# Side-chain changes in a minibinder against a DUF427 protein

The target was the DUF427 domain-containing protein from Catellatospora.

Target sequence: MRVRALWRGTVLADGPDTVRRDGAVYFPREAVRWAHLRPSGTRTLCPWKGVAVYYTAEAGGATGRDLAWSYRYPWPWAWRLRRRVAFGPPVTLEPVAPRADPSGPSARA

Starting binder: QVNPPPLPPLRLSDATADAIQAHQRRVREAVRSGRMGELAPRERFEARSADGRRRIELETDGDRLHLRIYLESGELRFAASADLRAQ

Structure prediction before any mutation:
Amino acid sequence: MRVRALWRGTVLADGPDTVRRDGAVYFPREAVRWAHLRPSGTRTLCPWKGVAVYYTAEAGGATGRDLAWSYRYPWPWAWRLRRRVAFGPPVTLEPVAPRADPSGPSARA
Amino acid sequence: QVNPPPLPPLRLSDATADAIQAHQRRVREAVRSGRMGELAPRERFEARSADGRRRIELETDGDRLHLRIYLESGELRFAASADLRAQ
């Protein structure tokens, strides 16, 4: 499922290969706009997934502390989440229609 | 008392986070290799949240993971378990 994460008019992540788990959408690292994120130093325990590391978002002159998180070493049953990034409020998530795929070699979107 | 509503994330000190991660790496390696029995028969890890107000108890018994979180009073605030072999 292709999803876009938006905050204050800025795309923080956009791409296919997202995983939905426990009410959050987890983006692969390559879908994340890392220029807008920096590590915050916050770490927490999520019981079912493991230790989360957090990121501060920066966009449009604003700073949003701990708006994103990732599990670098989740429990084995949550391994699909490894190094993926999720976003919480006030970041919004919108589904993206599949990009226009050429129905032949010359189709245009 | 077990409360099924979402438990907010528990803030961790760096030392506690590192210790939990080391434990997670050992469990992951056992699962990947199929050597779940090489974990201690009842390995228990205990720590506190960064503010000291929650006691965190993580226990493996070879095929299940248990997590318990207690208030300062000793009251059980959250408990959950999962089968380590379910994949």

Every structure here was computed and every outcome came from comparing predicted interfaces, so nothing was measured.

## The rim around target Pro47, Thr44 and Tyr73

The F78W mutant was predicted to bind about as strongly as the parent sequence, meaning the best design so far. In the binder's fourth strand, Phe78 rested against target Pro47, and the larger tryptophan also reached target Trp48. The added aromatic contact brought no evident benefit, so phenylalanine stayed.

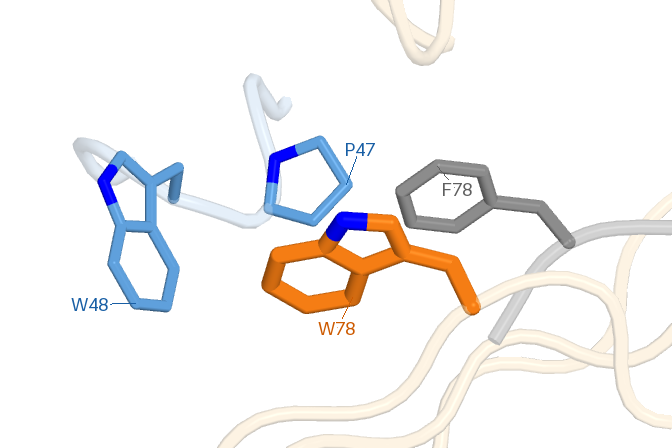
F78W beside target Pro47 and Trp48, with the old side chain in gray, the new one in orange and target residues in blue. Throughout, dashed lines are the polar contacts of just the one model drawn; the discussion ignores those that don't recur across predictions.

P9H was likely a wash for predicted binding. Binder loop residue Pro9 lay against target Thr44. Histidine kept that contact, touched target Cys46 and hydrogen-bonded to target Tyr54, but binder Asp14 lost its salt bridge and backbone hydrogen bond to target Arg43. Gains and losses may have cancelled, and Pro9 was retained.

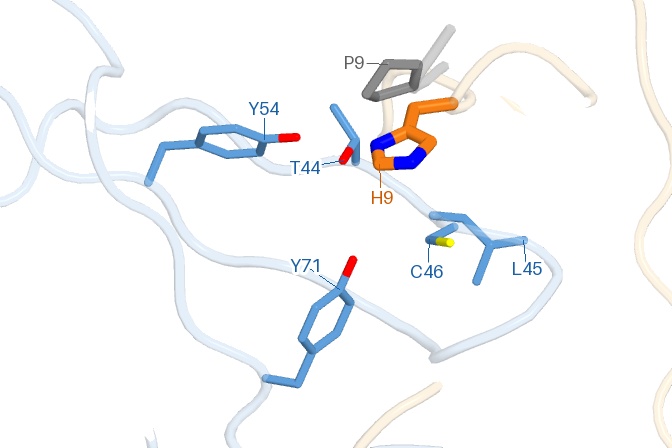
P9H with target Thr44, Leu45, Cys46, Tyr54 and Tyr71.

With R25I, the modelled complex seemed just as tightly bound. Arginine and isoleucine both leaned on target Tyr73 from the binder's first helix, suggesting that this contact needed a hydrocarbon surface more than a positive charge. The change was not kept.

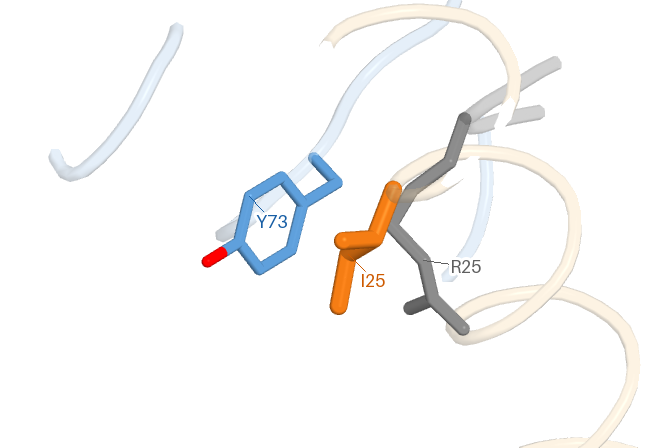
R25I next to target Tyr73.

The S81Y mutant probably bound as strongly as the parent sequence, according to the prediction. Neither serine nor tyrosine made a lasting target contact from this site in the fourth strand, which may be why the extra bulk mattered little. Ser81 remained.

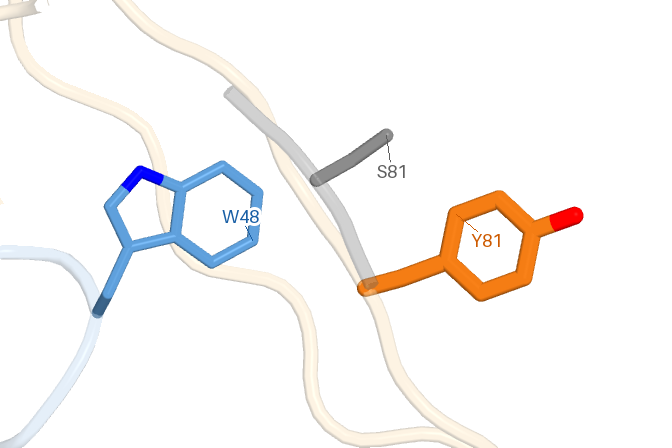
S81Y shown with target Trp48.

## The target strand from Arg43 to Leu45

L12H was likely a large setback for predicted binding and was discarded. Binder loop residue Leu12 had formed a backbone-to-backbone hydrogen bond with target Arg43 while nestling against target Thr44, Leu45 and Val51. The mutant could not be placed reliably on the target, so its contacts were unknown. A polar ring plausibly suited this largely nonpolar patch poorly.

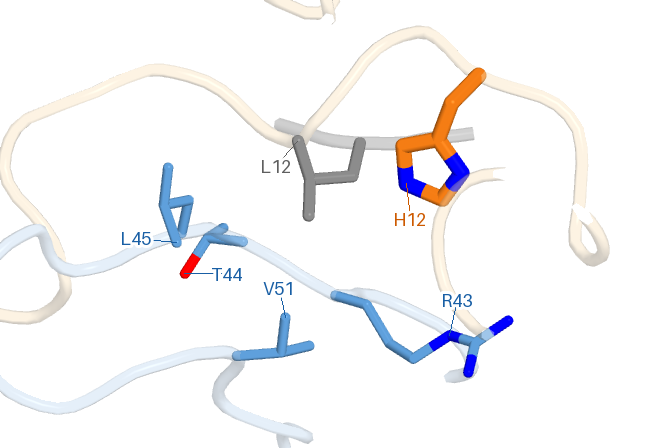
L12H, laid onto the parent's pose, with target Arg43, Thr44, Leu45 and Val51.

With A17Q, the complex was predicted to be far more loosely bound. Ala17, in the first helix, sat against target Arg43, which also formed salt bridges with binder Asp14 and Asp18. No dependable arrangement emerged for the mutant, but the longer glutamine may have crowded this cluster. Alanine was kept.

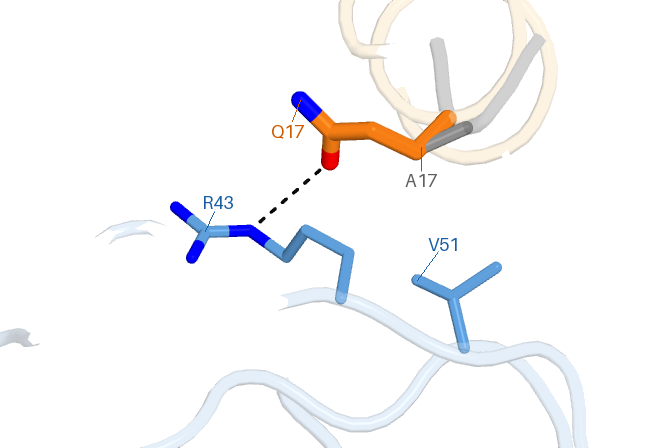
A17Q with target Arg43 and Val51.

## Target Trp77 and the binder's strand and loop contacts

The A82I mutant was expected to bind less strongly and was dropped. Ala82, in the fourth strand, touched target Trp77. Isoleucine reached target Trp48 as well, and binder Gln21 gained a hydrogen bond to target Arg43. Despite these additions, a bulky branched side chain may have kept the binder's sheet from settling against the tryptophans.

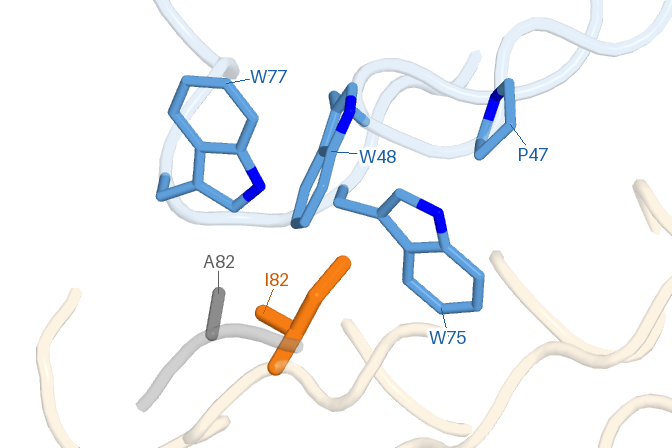
A82I among target Pro47, Trp48, Trp75 and Trp77.

Together, L7I and L12Y were a large predicted setback, and neither was kept. In the parent's loop, Leu7 met target Pro47 and Leu12 lay along the target strand, whereas the mutant had no trustworthy docked position. The two effects could not be separated, although the similar result with L12H suggested that a ring fitted poorly in place of Leu12.

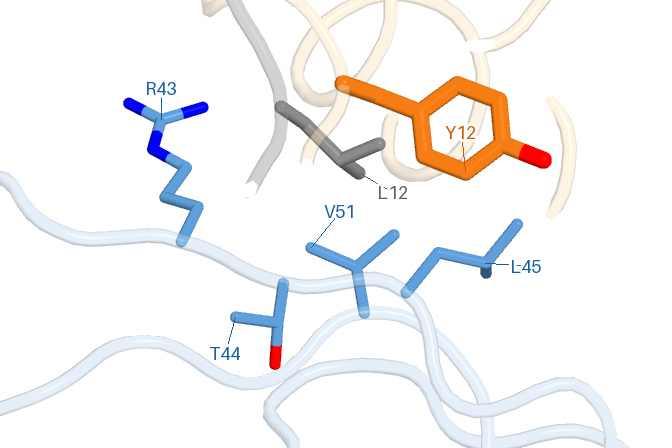
L12Y with target Arg43, Thr44, Leu45 and Val51.

With S81F, the computed complex seemed as tightly bound as before. Serine had no stable target contact, and phenylalanine only grazed target Trp77. Like tyrosine, it apparently found little to grip from this strand position, and the parent sequence stood.

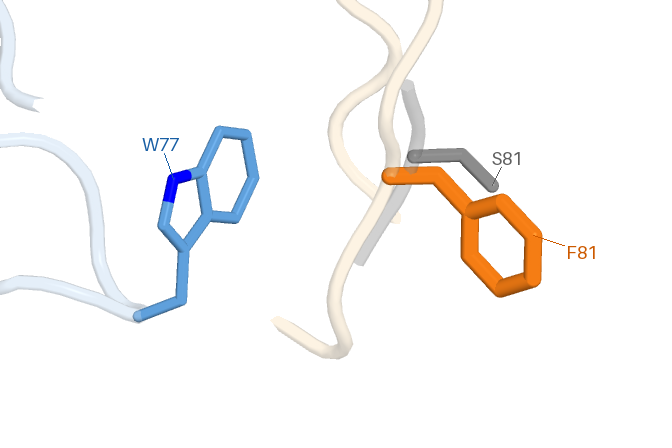
S81F near target Trp77, with the old binder laid onto the new pose.

The A82G mutant was predicted to bind more strongly and became the parent sequence. Removing the methyl group reduced the contact with target Trp77 to a light touch, so the contacts alone did not explain the gain. Glycine is usually costly in a strand, yet here it outranked alanine, which outranked isoleucine. That order suggested the target tryptophan needed room.

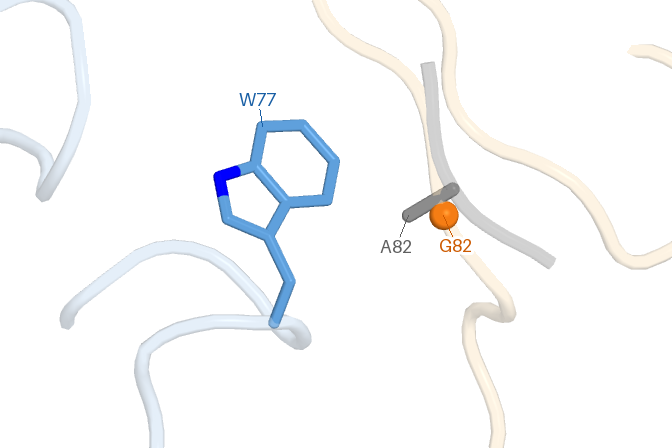
A82G near target Trp77, with the old binder laid onto the new pose.

## The aromatic stretch from target Tyr73 to Trp79

D83S was likely an improvement in predicted binding and was carried forward alongside A82G. Both aspartate and serine merely brushed target Pro76 from the fourth strand, while binder Asp14 lost its backbone hydrogen bond to target Arg43. These contacts did not account for the result, though removing a charge near a nonpolar surface may have helped.

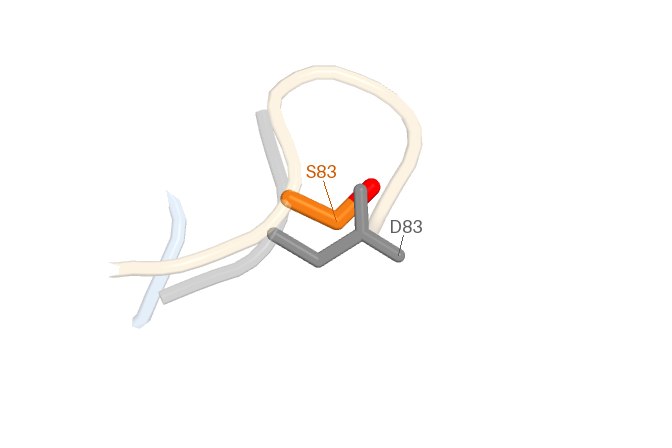
D83S, with no target residue close enough to be drawn.

With R28S, the modelled complex seemed far more loosely bound, so Arg28 stayed. From the first helix, arginine had rested on target Trp79. Serine kept that contact, touched target Pro76 and hydrogen-bonded to the backbone of target Pro74, and further hydrogen bonds appeared at target Thr42 and Arg43. However, binder Leu10, Leu65 and Leu67 lost contact with target Leu45, Pro76 and Trp75, respectively. The new polar bonds apparently could not replace the long side chain and this nonpolar packing.

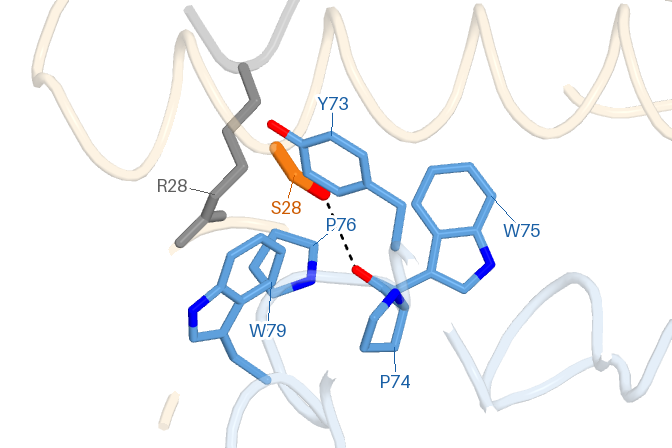
R28S with target Tyr73, Pro74, Trp75, Pro76 and Trp79.

The mutant combining Q24Y and L67V was expected to bind more strongly, and both changes entered the parent sequence. In the first helix, Gln24 had touched only target Trp75, whereas tyrosine spread across target Tyr73, Pro74, Trp75 and Pro76 and hydrogen-bonded to the Pro74 backbone. In the third strand, Val67 kept leucine's contacts with target Trp75 and Trp77 but gave up target Pro47.

Elsewhere, binder Arg28 gained a hydrogen bond to target Tyr73, binder Leu65 reached target Trp75, and binder Asp14 recovered its backbone bond to target Arg43, although binder Leu12 stopped packing against that arginine. Aromatic rings stack well on prolines, making tyrosine a plausible contributor, but neither change was tested alone.

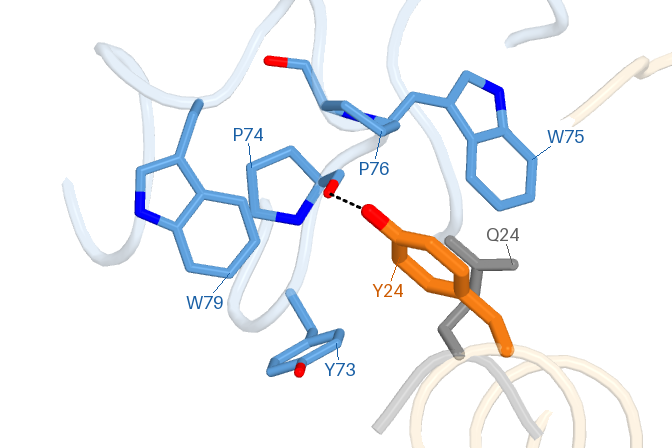
Q24Y with target Tyr73, Pro74, Trp75, Pro76 and Trp79.

L65I was likely a wash in the predictions and was not adopted. Leu65, in the third strand, contacted target Trp75, Pro76 and Trp77, and isoleucine held on to the latter two. A similarly sized nonpolar side chain seemed sufficient, perhaps because other binder residues also covered Trp75.

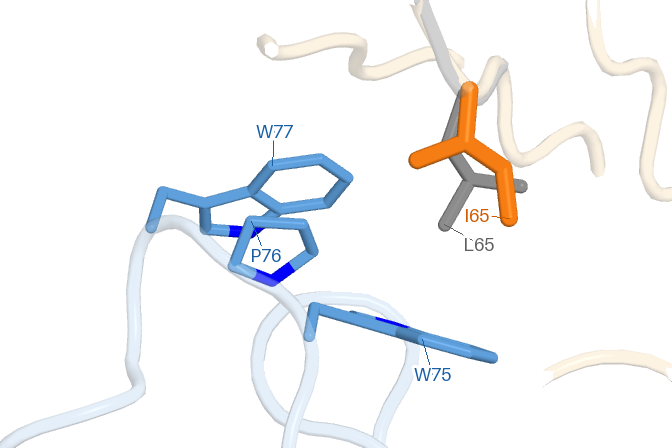
L65I with target Trp75, Pro76 and Trp77.

## The margins near target Trp77, Trp48 and Pro76

With S81F, now made in the updated parent sequence, the predicted complex seemed just as tightly bound. Serine and phenylalanine each only skimmed target Trp77, suggesting that this strand position was still peripheral. Serine was retained.

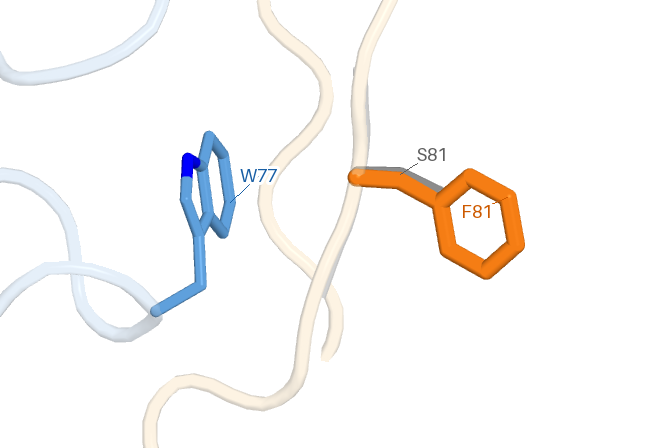
S81F beside target Trp77.

The L7P mutant was computed to bind about as strongly as the parent sequence and was set aside. Proline preserved the loop's contact with target Pro47 and added target Trp48. Binder Pro4 and Pro6 also reached Trp48, and Pro6 met target Asp22. Meanwhile, binder Leu10 and Ile56 lost target Leu45, and binder Leu65 lost target Pro76, so packing appeared to be traded between sites.

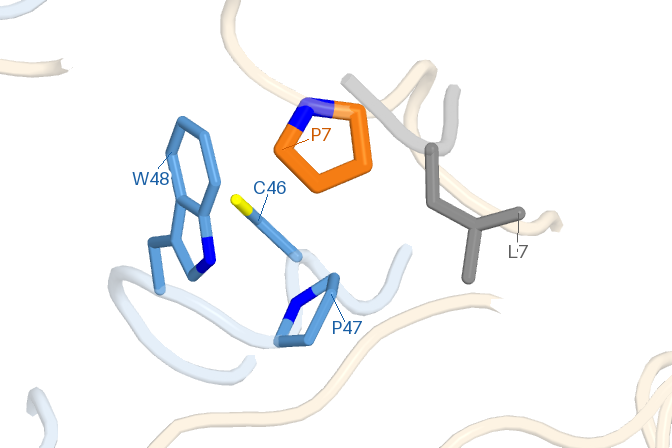
L7P with target Cys46, Pro47 and Trp48.

A86R was likely neutral for predicted binding. Binder loop residue Ala86 scarcely reached target Pro76, and arginine made no persistent target contact. The new charge apparently found no partner, and alanine stayed.

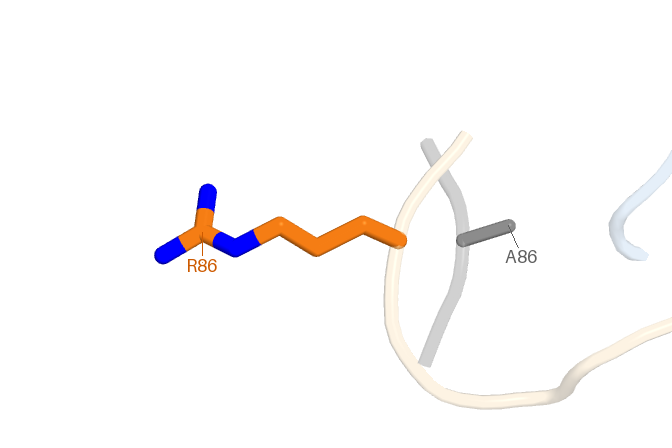
A86R, with no target residue near enough to be shown.

## The whole interface

The best design overall carried Q24Y, L67V, A82G and D83S. It ranked far above the starting binder, and its interface was predicted with confidence.

Final binder: QVNPPPLPPLRLSDATADAIQAHYRRVREAVRSGRMGELAPRERFEARSADGRRRIELETDGDRLHVRIYLESGELRFAASGSLRAQ

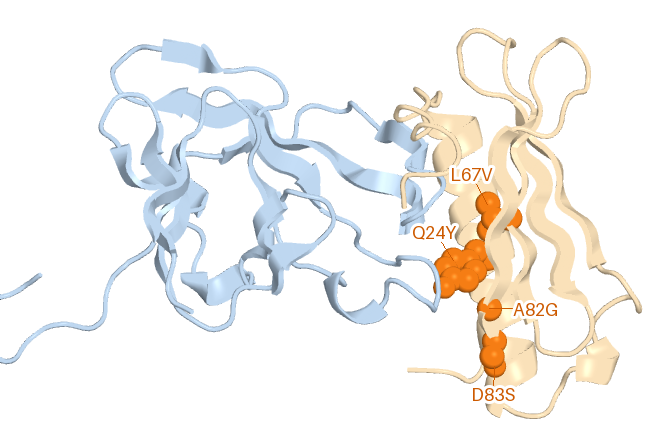
The final complex, with the target in pale blue, the binder in pale orange and the side chains that differ from the start as orange spheres.

The predictions favored a binder that held two parts of this target. Along the target strand, binder Leu10 and Leu12 paired their backbones with target Leu45 and Arg43 and supplied aliphatic packing. Acidic binder residues at 14 and 18 formed salt bridges to that arginine, with a small alanine at 17 beside it.

At the target's aromatic stretch, the favored binder had tyrosine at 24 together with valine at 67, a long arginine at 28, and leucine or isoleucine at 65. Glycine at 82 and serine at 83 were preferred despite making little contact, while the single changes tried at binder positions 7, 9, 25, 78, 81 and 86 made little difference. The predictions argued against rings at 12, added bulk at 17 or 82, and shortening Arg28 to serine, even when a change created new contacts.